An antibody Fv against a cyanobacterial PilZ domain-containing protein

Our target is a PilZ domain-containing protein from Cyanophyceae: MYQDQHPEGKRARTRHLVPVGVSVSLTLPTKKSVFVNLRDVSVQGACILRQGNLDVQEDDTVFFEAHNYDAGSKVTLRSKVCWVRNTGFNTYVGLSFVNASLSQDALTRLVA

And this is the antibody Fv we start from: VH: QVQLVQSGAEVKKPGASVKVSCKASGYTFTSYAINWVRQAPRQGLEWMGMITSLNGDTRYAQKFKDRVTMTRDTSTSTVYMELSSLRSEDTAVYYCARRGYVKSGKSKEYWGQGTLVTVSS VL: DIVMTQTPLSLSVTPGQPASISCRSSESLQKIRGLALVYWYLHKPGQPPQLLIYLASKRASGVPDRFSGSGSGTDFTLKISRVEAEDVGVYYCMQKSNGSSTFGGGTKVEIK

A model of the two together, with the target as the first chain:
Amino acid sequence: MYQDQHPEGKRARTRHLVPVGVSVSLTLPTKKSVFVNLRDVSVQGACILRQGNLDVQEDDTVFFEAHNYDAGSKVTLRSKVCWVRNTGFNTYVGLSFVNASLSQDALTRLVA
Amino acid sequence: QVQLVQSGAEVKKPGASVKVSCKASGYTFTSYAINWVRQAPRQGLEWMGMITSLNGDTRYAQKFKDRVTMTRDTSTSTVYMELSSLRSEDTAVYYCARRGYVKSGKSKEYWGQGTLVTVSS
Amino acid sequence: DIVMTQTPLSLSVTPGQPASISCRSSESLQKIRGLALVYWYLHKPGQPPQLLIYLASKRASGVPDRFSGSGSGTDFTLKISRVEAEDVGVYYCMQKSNGSSTFGGGTKVEIK
């Protein structure tokens, strides 16, 4: 379970972009896919953010997709929205991966 | 075997453009990005940008964003870096690189042999 | 873009002695699962750059264990426990957080 401890991203100047070479998106319950920024990821979940609003709520099922073009790795994981936090400038979302997890090697390849 | 082979050295005048090619082989071209890095004489390494081979998305370093264009041709597994409005300080060796391959916690990179571009009046 | 500042500019080291190179970023670097996106390279004249350390502390394939990396936040260090003649060259730190990549200014290591 990924927890939001401190919303350090509330300043208007702070940008939480994905690492260069990494692309992250969510496929929403509406089947619309949106690009998001990766704040953190673990074997069991991820924290993402998007500038402005993101149309998701707790208990939604979404698909988390990440492609690290520097490592040639791609993952797609069914995920449950555990929490949503709006700061006015950004929307933060905590995800838990459902019925699967990342191995430590897969996690390292995703961000390297 | 993964290999990146770059086009040959070029001599250019100030104000011209140069287009350096980087042909990739030995891996699934569309799964990776190609990064471009240069080194001018007596200076350090500079990251210029990257292009994803699948969809051609680019990211450019702020210093170069108005002068650099990166493209790729998936049919020939080749990326191109074009730098316009050349100045003498653009004299450098230009490298293409496929960044780290992580396997069991280890990373491995592949670099082209480098292309010397000389800008002189 | 994030600026990476290396110190010292050069080192002259007696063979077999340790060396330490510091790199400071202009802002706190993004960490994914505690892994800072910092990389160390060795560049020898006439050769492409060689990756030594990825994710701040992990050795790249084929890199001897006398090389180690550490650090977090804004401060990162490369250590060579026993400098050998083949270690001569210019060392660079590099980051790839926040959607861009930047190298440090370099540290020349010589044998005296």
């Amino acid at each position: 379970m990924y927890q939001d401890q401190h919303p350090e991203g509330k300043r208007a100047r702070t940008r939480h972009l994905v690492p260069v070479g990494v692309s992250v998106s969510l496929t929403l319950p509406t089947k619309k896919s949106v690009f998001v920024n990766l704040r953190d990821v673990s074997v069991q979940g991820a924290c993402i953010l998007r500038q402005g609003n993101l149309d998701v709520q707790e208990d939604d099922t979404v698909f988390f997709e990440a492609h690290n073009y520097d490592a040639g790795s791609k993952v797609t994981l069914r995920s449950k929205v555990c929490w949503v936090r709006n700061t006015g400038f950004n929307t933060y979302v905590g995800l838990s991966f459902v019925n699967a997890s990342l191995s430590q090697d897969a996690l390292t390849r995703l961000v390297a | 075997q993964v290999q990146l082979v770059q086009s040959g050295a070029e001599v250019k005048k100030p104000g011209a453009s140069v287009k350096v090619s980087c042909k990739a082989s030995g891996y699934t071209f569309t799964s990776y990005a190609i990064n471009w890095v240069r080194q001018a004489p007596r200076q350090g390494l500079e990251w210029m940008g990257m292009i994803t081979s699948l969809n051609g998305d680019t990211r450019y370093a702020q210093k170069f964003k108005d002068r650099v264009t990166m493209t790729r041709d998936t049919s020939t597994s080749t990326v191109y870096m074009e730098l316009s409005s050349l100045r003498s300080e653009d004299t450098a060796v230009y490298y293409c690189a496929r960044r780290g391959y992580v396997k069991s916690g280890k990373s491995k990179e592949y670099w082209g042999q480098g292309t010397l571009v000389t800008v002189s009046s | 873009d994030i600026v990476m500042t290396q110190t010292p500019l050069s080192l002259s080291v007696t063979p077999g002695q340790p060396a330490s190179i510091s790199c400071r970023s202009s802002e706190s670097l993004q960490k994914i699962r505690g892994l800072a996106l910092v990389y160390w390279y060795l560049h020898k004249p006439g050769q492409p750059p060689q990756l030594l350390i990825y994710l701040a502390s992990k050795r790249a394939s084929g890199v001897p264990d006398r090389f180690s990396g550490s650090g977090s936040g804004t401060d990162f260090t490369l250590k060579i426990s026993r400098v050998e003649a083949e270690d001569v060259g210019v060392y660079y730190c590099m980051q790839k957080s926040n959607g861009s990549s930047t190298f440090g200014g370099g540290t020349k290591v010589e044998i005296k």

The site brings together two target loops, one around V20 and one running from Y69 to A71, strand residues such as D40, V41 and H67, and a helix from L107 to V111 that leads into A112. Binder residues always carry the label heavy or light, and numbering is sequential along each chain. The structures here are computed, and each replacement's effect is inferred from how a structure prediction model rates the interface; nothing is measured.

Step 1. We begin with light K96Y, in CDR-L3. The lysine forms a salt bridge with target D70, and both packs against and hydrogen bonds with target V20 and A112. Predicted affinity is much lower, so the start remains the running best. The model cannot place this variant with confidence, which leaves no new contacts to inspect. Plausibly, a bulky neutral ring is a poor substitute for a positive charge beside an aspartate.

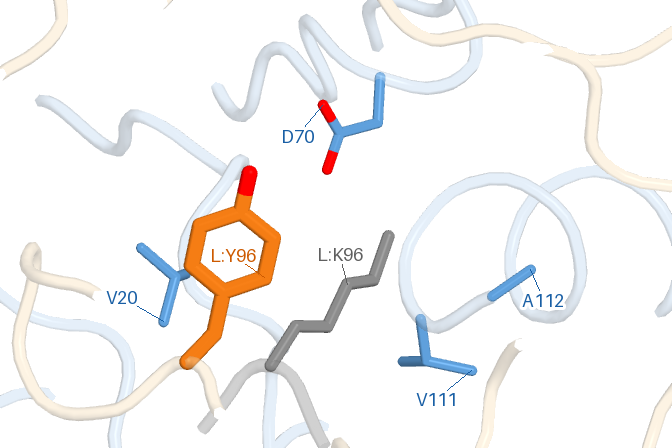
Light K96Y beside target V20, D70, V111 and A112, with the old side chain in gray, the new one in orange and the target's residues in blue. Only one of the repeated predictions is pictured each time, with dashes for its possible hydrogen bonds; the description keeps to bonds found in a majority of the models.

Step 2. Next comes heavy V102D, in CDR-H3, where the valine only grazes target R109. Predicted affinity is essentially unchanged, and we keep the valine. The pose shifts, and the aspartate finds no lasting partner on the target, which suggests that this side chain contributes little.

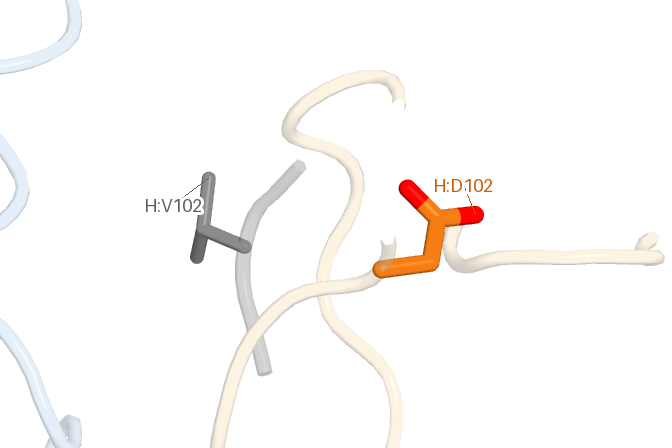
Heavy V102D, with the old binder laid onto the new pose and no target residue near enough to draw.

Step 3. Now take two replacements together, heavy L54G and light K96F. The leucine, in CDR-H2, rests against target Y69, while the lysine engages target D70, V20 and A112. By the model, this variant is far less likely to bind, and we drop it. No reliable pose emerges. Losing the lysine's charge would fit step 1, but removing the leucine may cost something too.

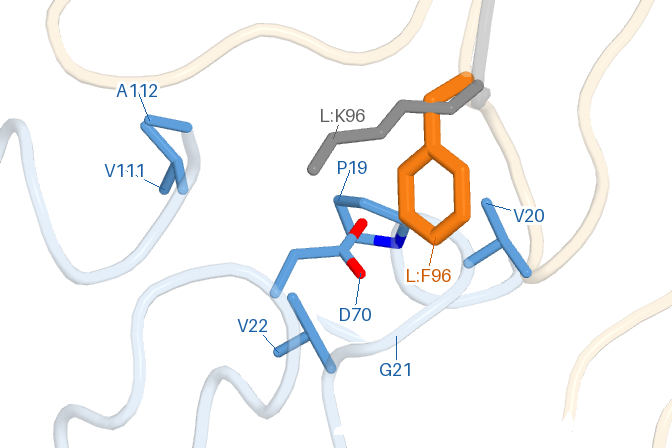
Light K96F laid onto the earlier design's pose, among target residues including V20, D70 and A112.

Step 4. Here we pair heavy S31D, in CDR-H1, with light S101P, in CDR-L3. The heavy serine hydrogen bonds through its backbone to target H67; the light serine has no consistent target contact. Predicted affinity is much higher, and this becomes the running best. The aspartate keeps the backbone bond, the proline packs against target V20, and heavy G100 gains a backbone hydrogen bond with target D70. A rigid, nonpolar ring against a valine is an appealing explanation, though we cannot divide the credit between the two replacements.

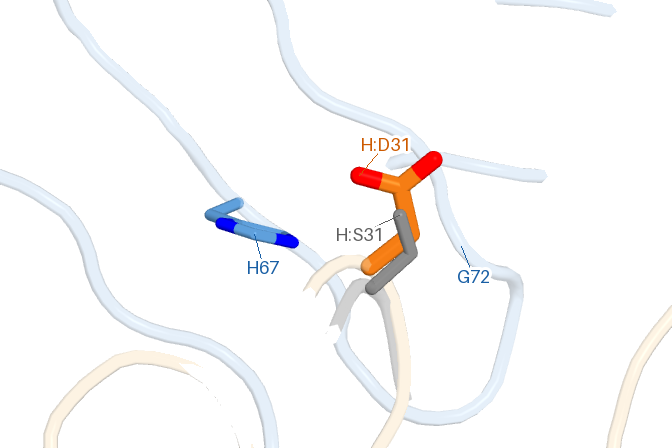
Heavy S31D with target H67 and G72.

Step 5. Consider light L55K with light P101L. The leucine, in CDR-L2, lies against target A112, and the proline against target V20. The pair lowers predicted affinity sharply, and neither is kept. The new lysine still reaches target A112, but the new leucine makes no stable contact. As the pose shifts, light K96 gains contacts with target V20, heavy W47 and heavy M50 leave that valine, and heavy N35 loses its hydrogen bond to target D70. The missing proline, the added charge or both could be responsible.

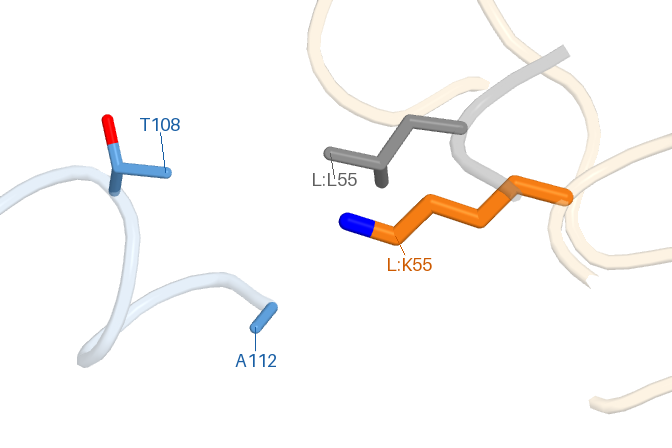
Light L55K with target T108 and A112.

Step 6. Heavy R59S shortens a CDR-H2 arginine that leans on target V20. The model finds binding much less likely, so the arginine stays. Serine still touches that valine, but the pose moves, and the light chain loses packing against target P19, V41 and A112. Perhaps the long side chain helps set the angle at which the whole Fv sits.

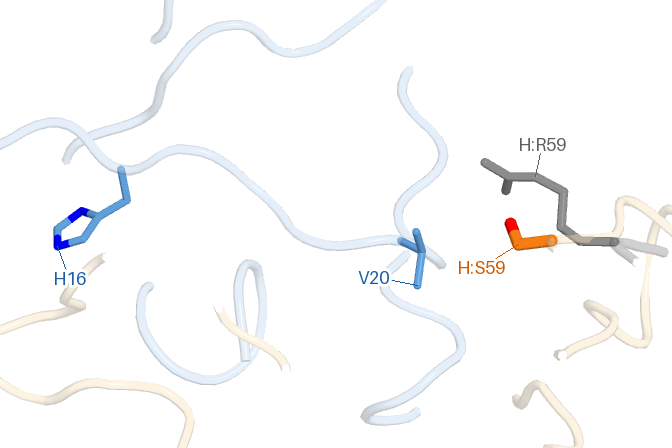
Heavy R59S with target H16 and V20.

Step 7. We turn to heavy Y32H, in CDR-H1, where the tyrosine covers target A71 and G72. Predicted affinity falls far below that of the running best, and we retain the tyrosine. Histidine keeps the contact with target G72 but loses A71. These small residues probably offer a flat patch that a smaller, more polar ring covers less well.

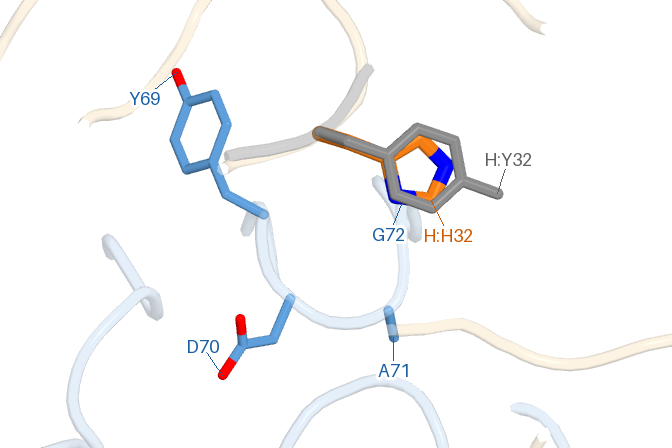
Heavy Y32H with target Y69, D70, A71 and G72.

Step 8. Light K96G removes the side chain that, in the running best, forms a salt bridge with target D70. The result is a much lower predicted affinity, and we set it aside. Glycine merely brushes target V18, P19 and V20. Some packing appears elsewhere, including on target L17, but heavy N35 loses its bond to target D70 and heavy M50 leaves target G21. Since both a large ring and no side chain fare badly, the missing charge looks like the common cause.

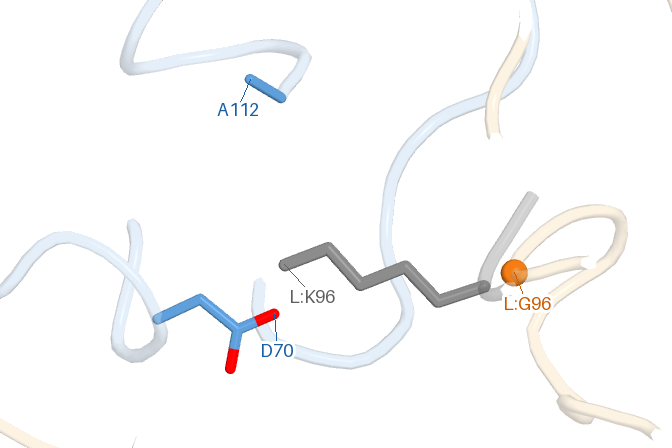
Light K96G with target D70 and A112.

Step 9. This step combines light L35I, in CDR-L1, with light G99A, in CDR-L3. The leucine is in faint contact with target V111, the glycine with target V20. Binding becomes far less likely, by the model, and the running best stands. Isoleucine packs against target V111 and alanine skims target L17. Among other rearrangements, heavy G100 loses its backbone bond with target D70, while heavy R99 gains a bond to the backbone of target A112. This mixture of gains and losses does not readily explain so large a drop.

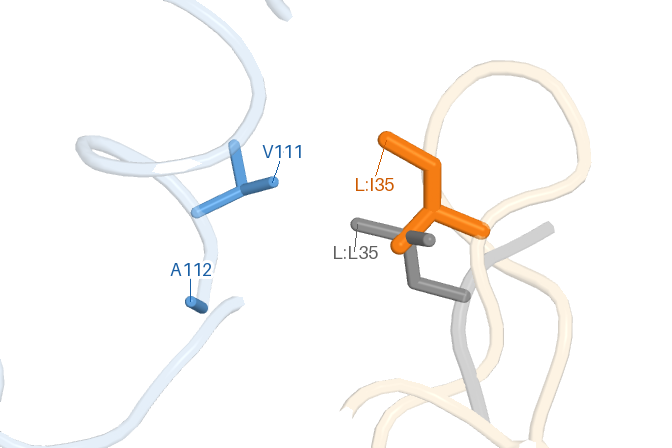
Light L35I with target V111 and A112.

Step 10. Now look at light R33G, in CDR-L1. The arginine hydrogen bonds to the backbone of target V41 and packs against target V41 and L107. Predicted affinity is higher, and we carry the glycine forward. Its backbone bonds to target D40 and to the backbone of target V41, and light L35 settles onto target V111, although heavy G100 loses its bond with target D70. Glycine's flexibility may let the loop fit this strand through its main chain.

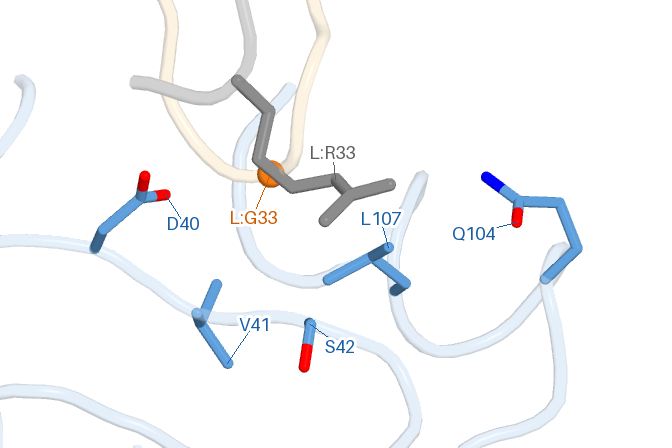
Light R33G with target D40, V41, S42, Q104 and L107.

Step 11. Heavy Y101F takes the hydroxyl off a CDR-H3 ring that sits against target A71, R109 and A112. The model rates this variant more likely to bind, making it the running best. Phenylalanine keeps those neighbors and adds target T108. The backbone bond between heavy G100 and target D70 returns, while heavy L54 eases away from target Y69. The likely reading is that a wholly nonpolar ring fits more comfortably between the target's loop and helix.

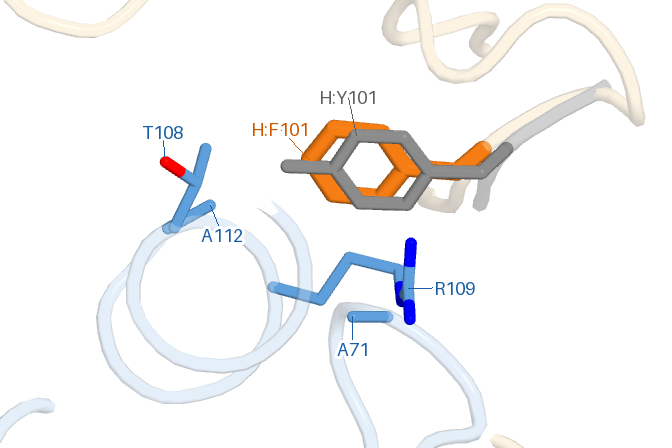
Heavy Y101F with target A71, T108, R109 and A112.

Step 12. With light L55A, we trim the leucine that contacts target A112. Predicted affinity stays about level, and the running best keeps its leucine. Alanine has no persistent contact, and heavy F101 also loses target A112. However, light L37 picks up target V111 and A112, and light L35 moves from target V111 to T108. The neighbors seem able to compensate.

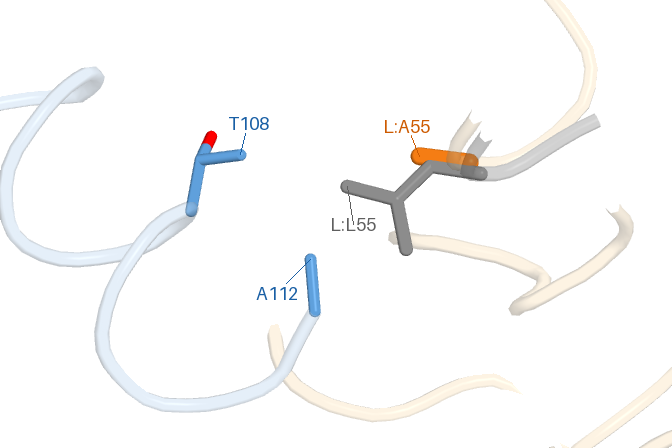
Light L55A with target T108 and A112.

Step 13. Heavy L54N and heavy F101I come together. The leucine now hardly reaches target Y69, and the phenylalanine contacts target A71, T108, R109 and A112. Predicted affinity is lower, so we take neither. Asparagine packs against target Y69, while isoleucine holds target A71 and R109 but gives up T108 and A112. A branched side chain may lack the ring's reach, although the asparagine could share the blame.

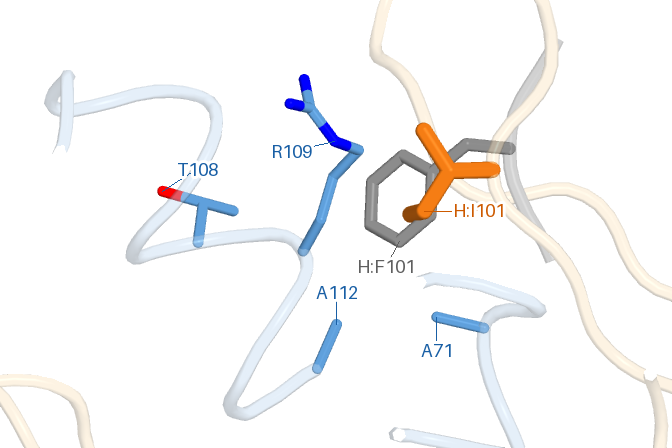
Heavy F101I with target A71, T108, R109 and A112.

Step 14. Light L55H puts a polar ring in place of the leucine beside target A112. This design is less likely to bind, by the model, and is not kept. Histidine preserves the contact, and light K96 adds one with target P19, so the contacts alone do not explain the loss. Given that alanine is tolerated, polarity or ring shape may be the difficulty.

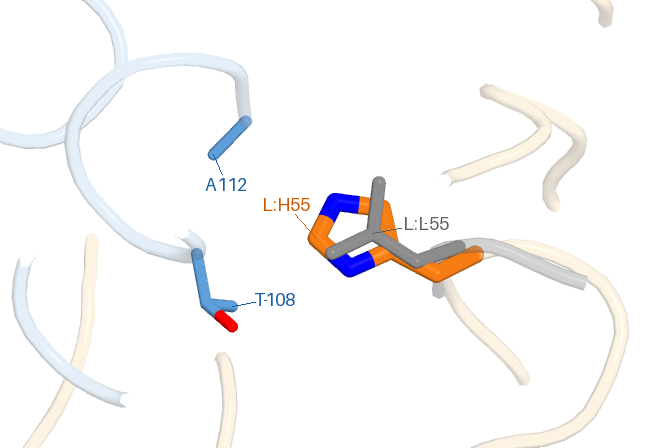
Light L55H with target T108 and A112.

Step 15. We try light K96F on its own. In the running best, the lysine pairs with target D70 and hydrogen bonds to the backbone of target A112. Predicted affinity is far lower, and the lysine remains. Phenylalanine packs against target V20 and D70, but its ring can make neither polar interaction. Heavy D31 and heavy G100 also lose their backbone bonds to target H67 and D70, respectively. Added packing, including some on target L17, apparently cannot make up for the charge.

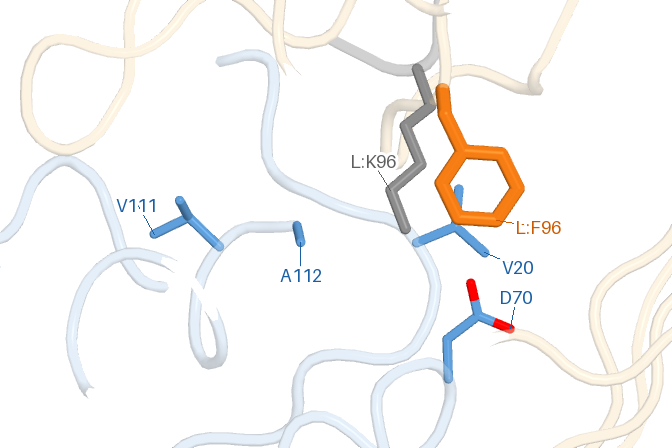
Light K96F with target V20, D70, V111 and A112.

The best design overall is the one from step 11. It carries heavy S31D, heavy Y101F, light R33G and light S101P, and its predicted affinity is much higher than the start's, with a confidently modelled interface.

Here is its sequence: VH: QVQLVQSGAEVKKPGASVKVSCKASGYTFTDYAINWVRQAPRQGLEWMGMITSLNGDTRYAQKFKDRVTMTRDTSTSTVYMELSSLRSEDTAVYYCARRGFVKSGKSKEYWGQGTLVTVSS VL: DIVMTQTPLSLSVTPGQPASISCRSSESLQKIGGLALVYWYLHKPGQPPQLLIYLASKRASGVPDRFSGSGSGTDFTLKISRVEAEDVGVYYCMQKSNGSPTFGGGTKVEIK

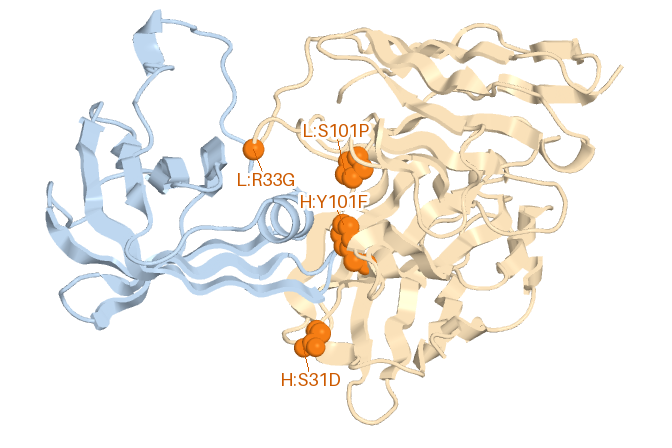
The whole final complex, with the target in pale blue, the binder in pale orange and the side chains that differ from the start as orange spheres.

So what does this target want from a binder? The predictions favor charged and polar partners around target D70: lysine at light 96, alongside heavy R99 and heavy N35. They favor broad aromatic rings near target A71, with tyrosine at heavy 32 and phenylalanine at heavy 101, which also reaches the helix. Around target V20 they favor the long arginine at heavy 59 and proline at light 101, though the proline's gain is seen only together with heavy D31. Against target D40 and V41, they prefer glycine at light 33, bonding through its backbone.

What to avoid, by the model, is trading light K96 for an aromatic residue or glycine, shortening heavy R59 to serine, or putting histidine at heavy 32. Light 55 accepts leucine or alanine and appears best kept nonpolar. And be wary of judging a replacement by its added packing alone, since several variants here gain contacts and still lose predicted affinity.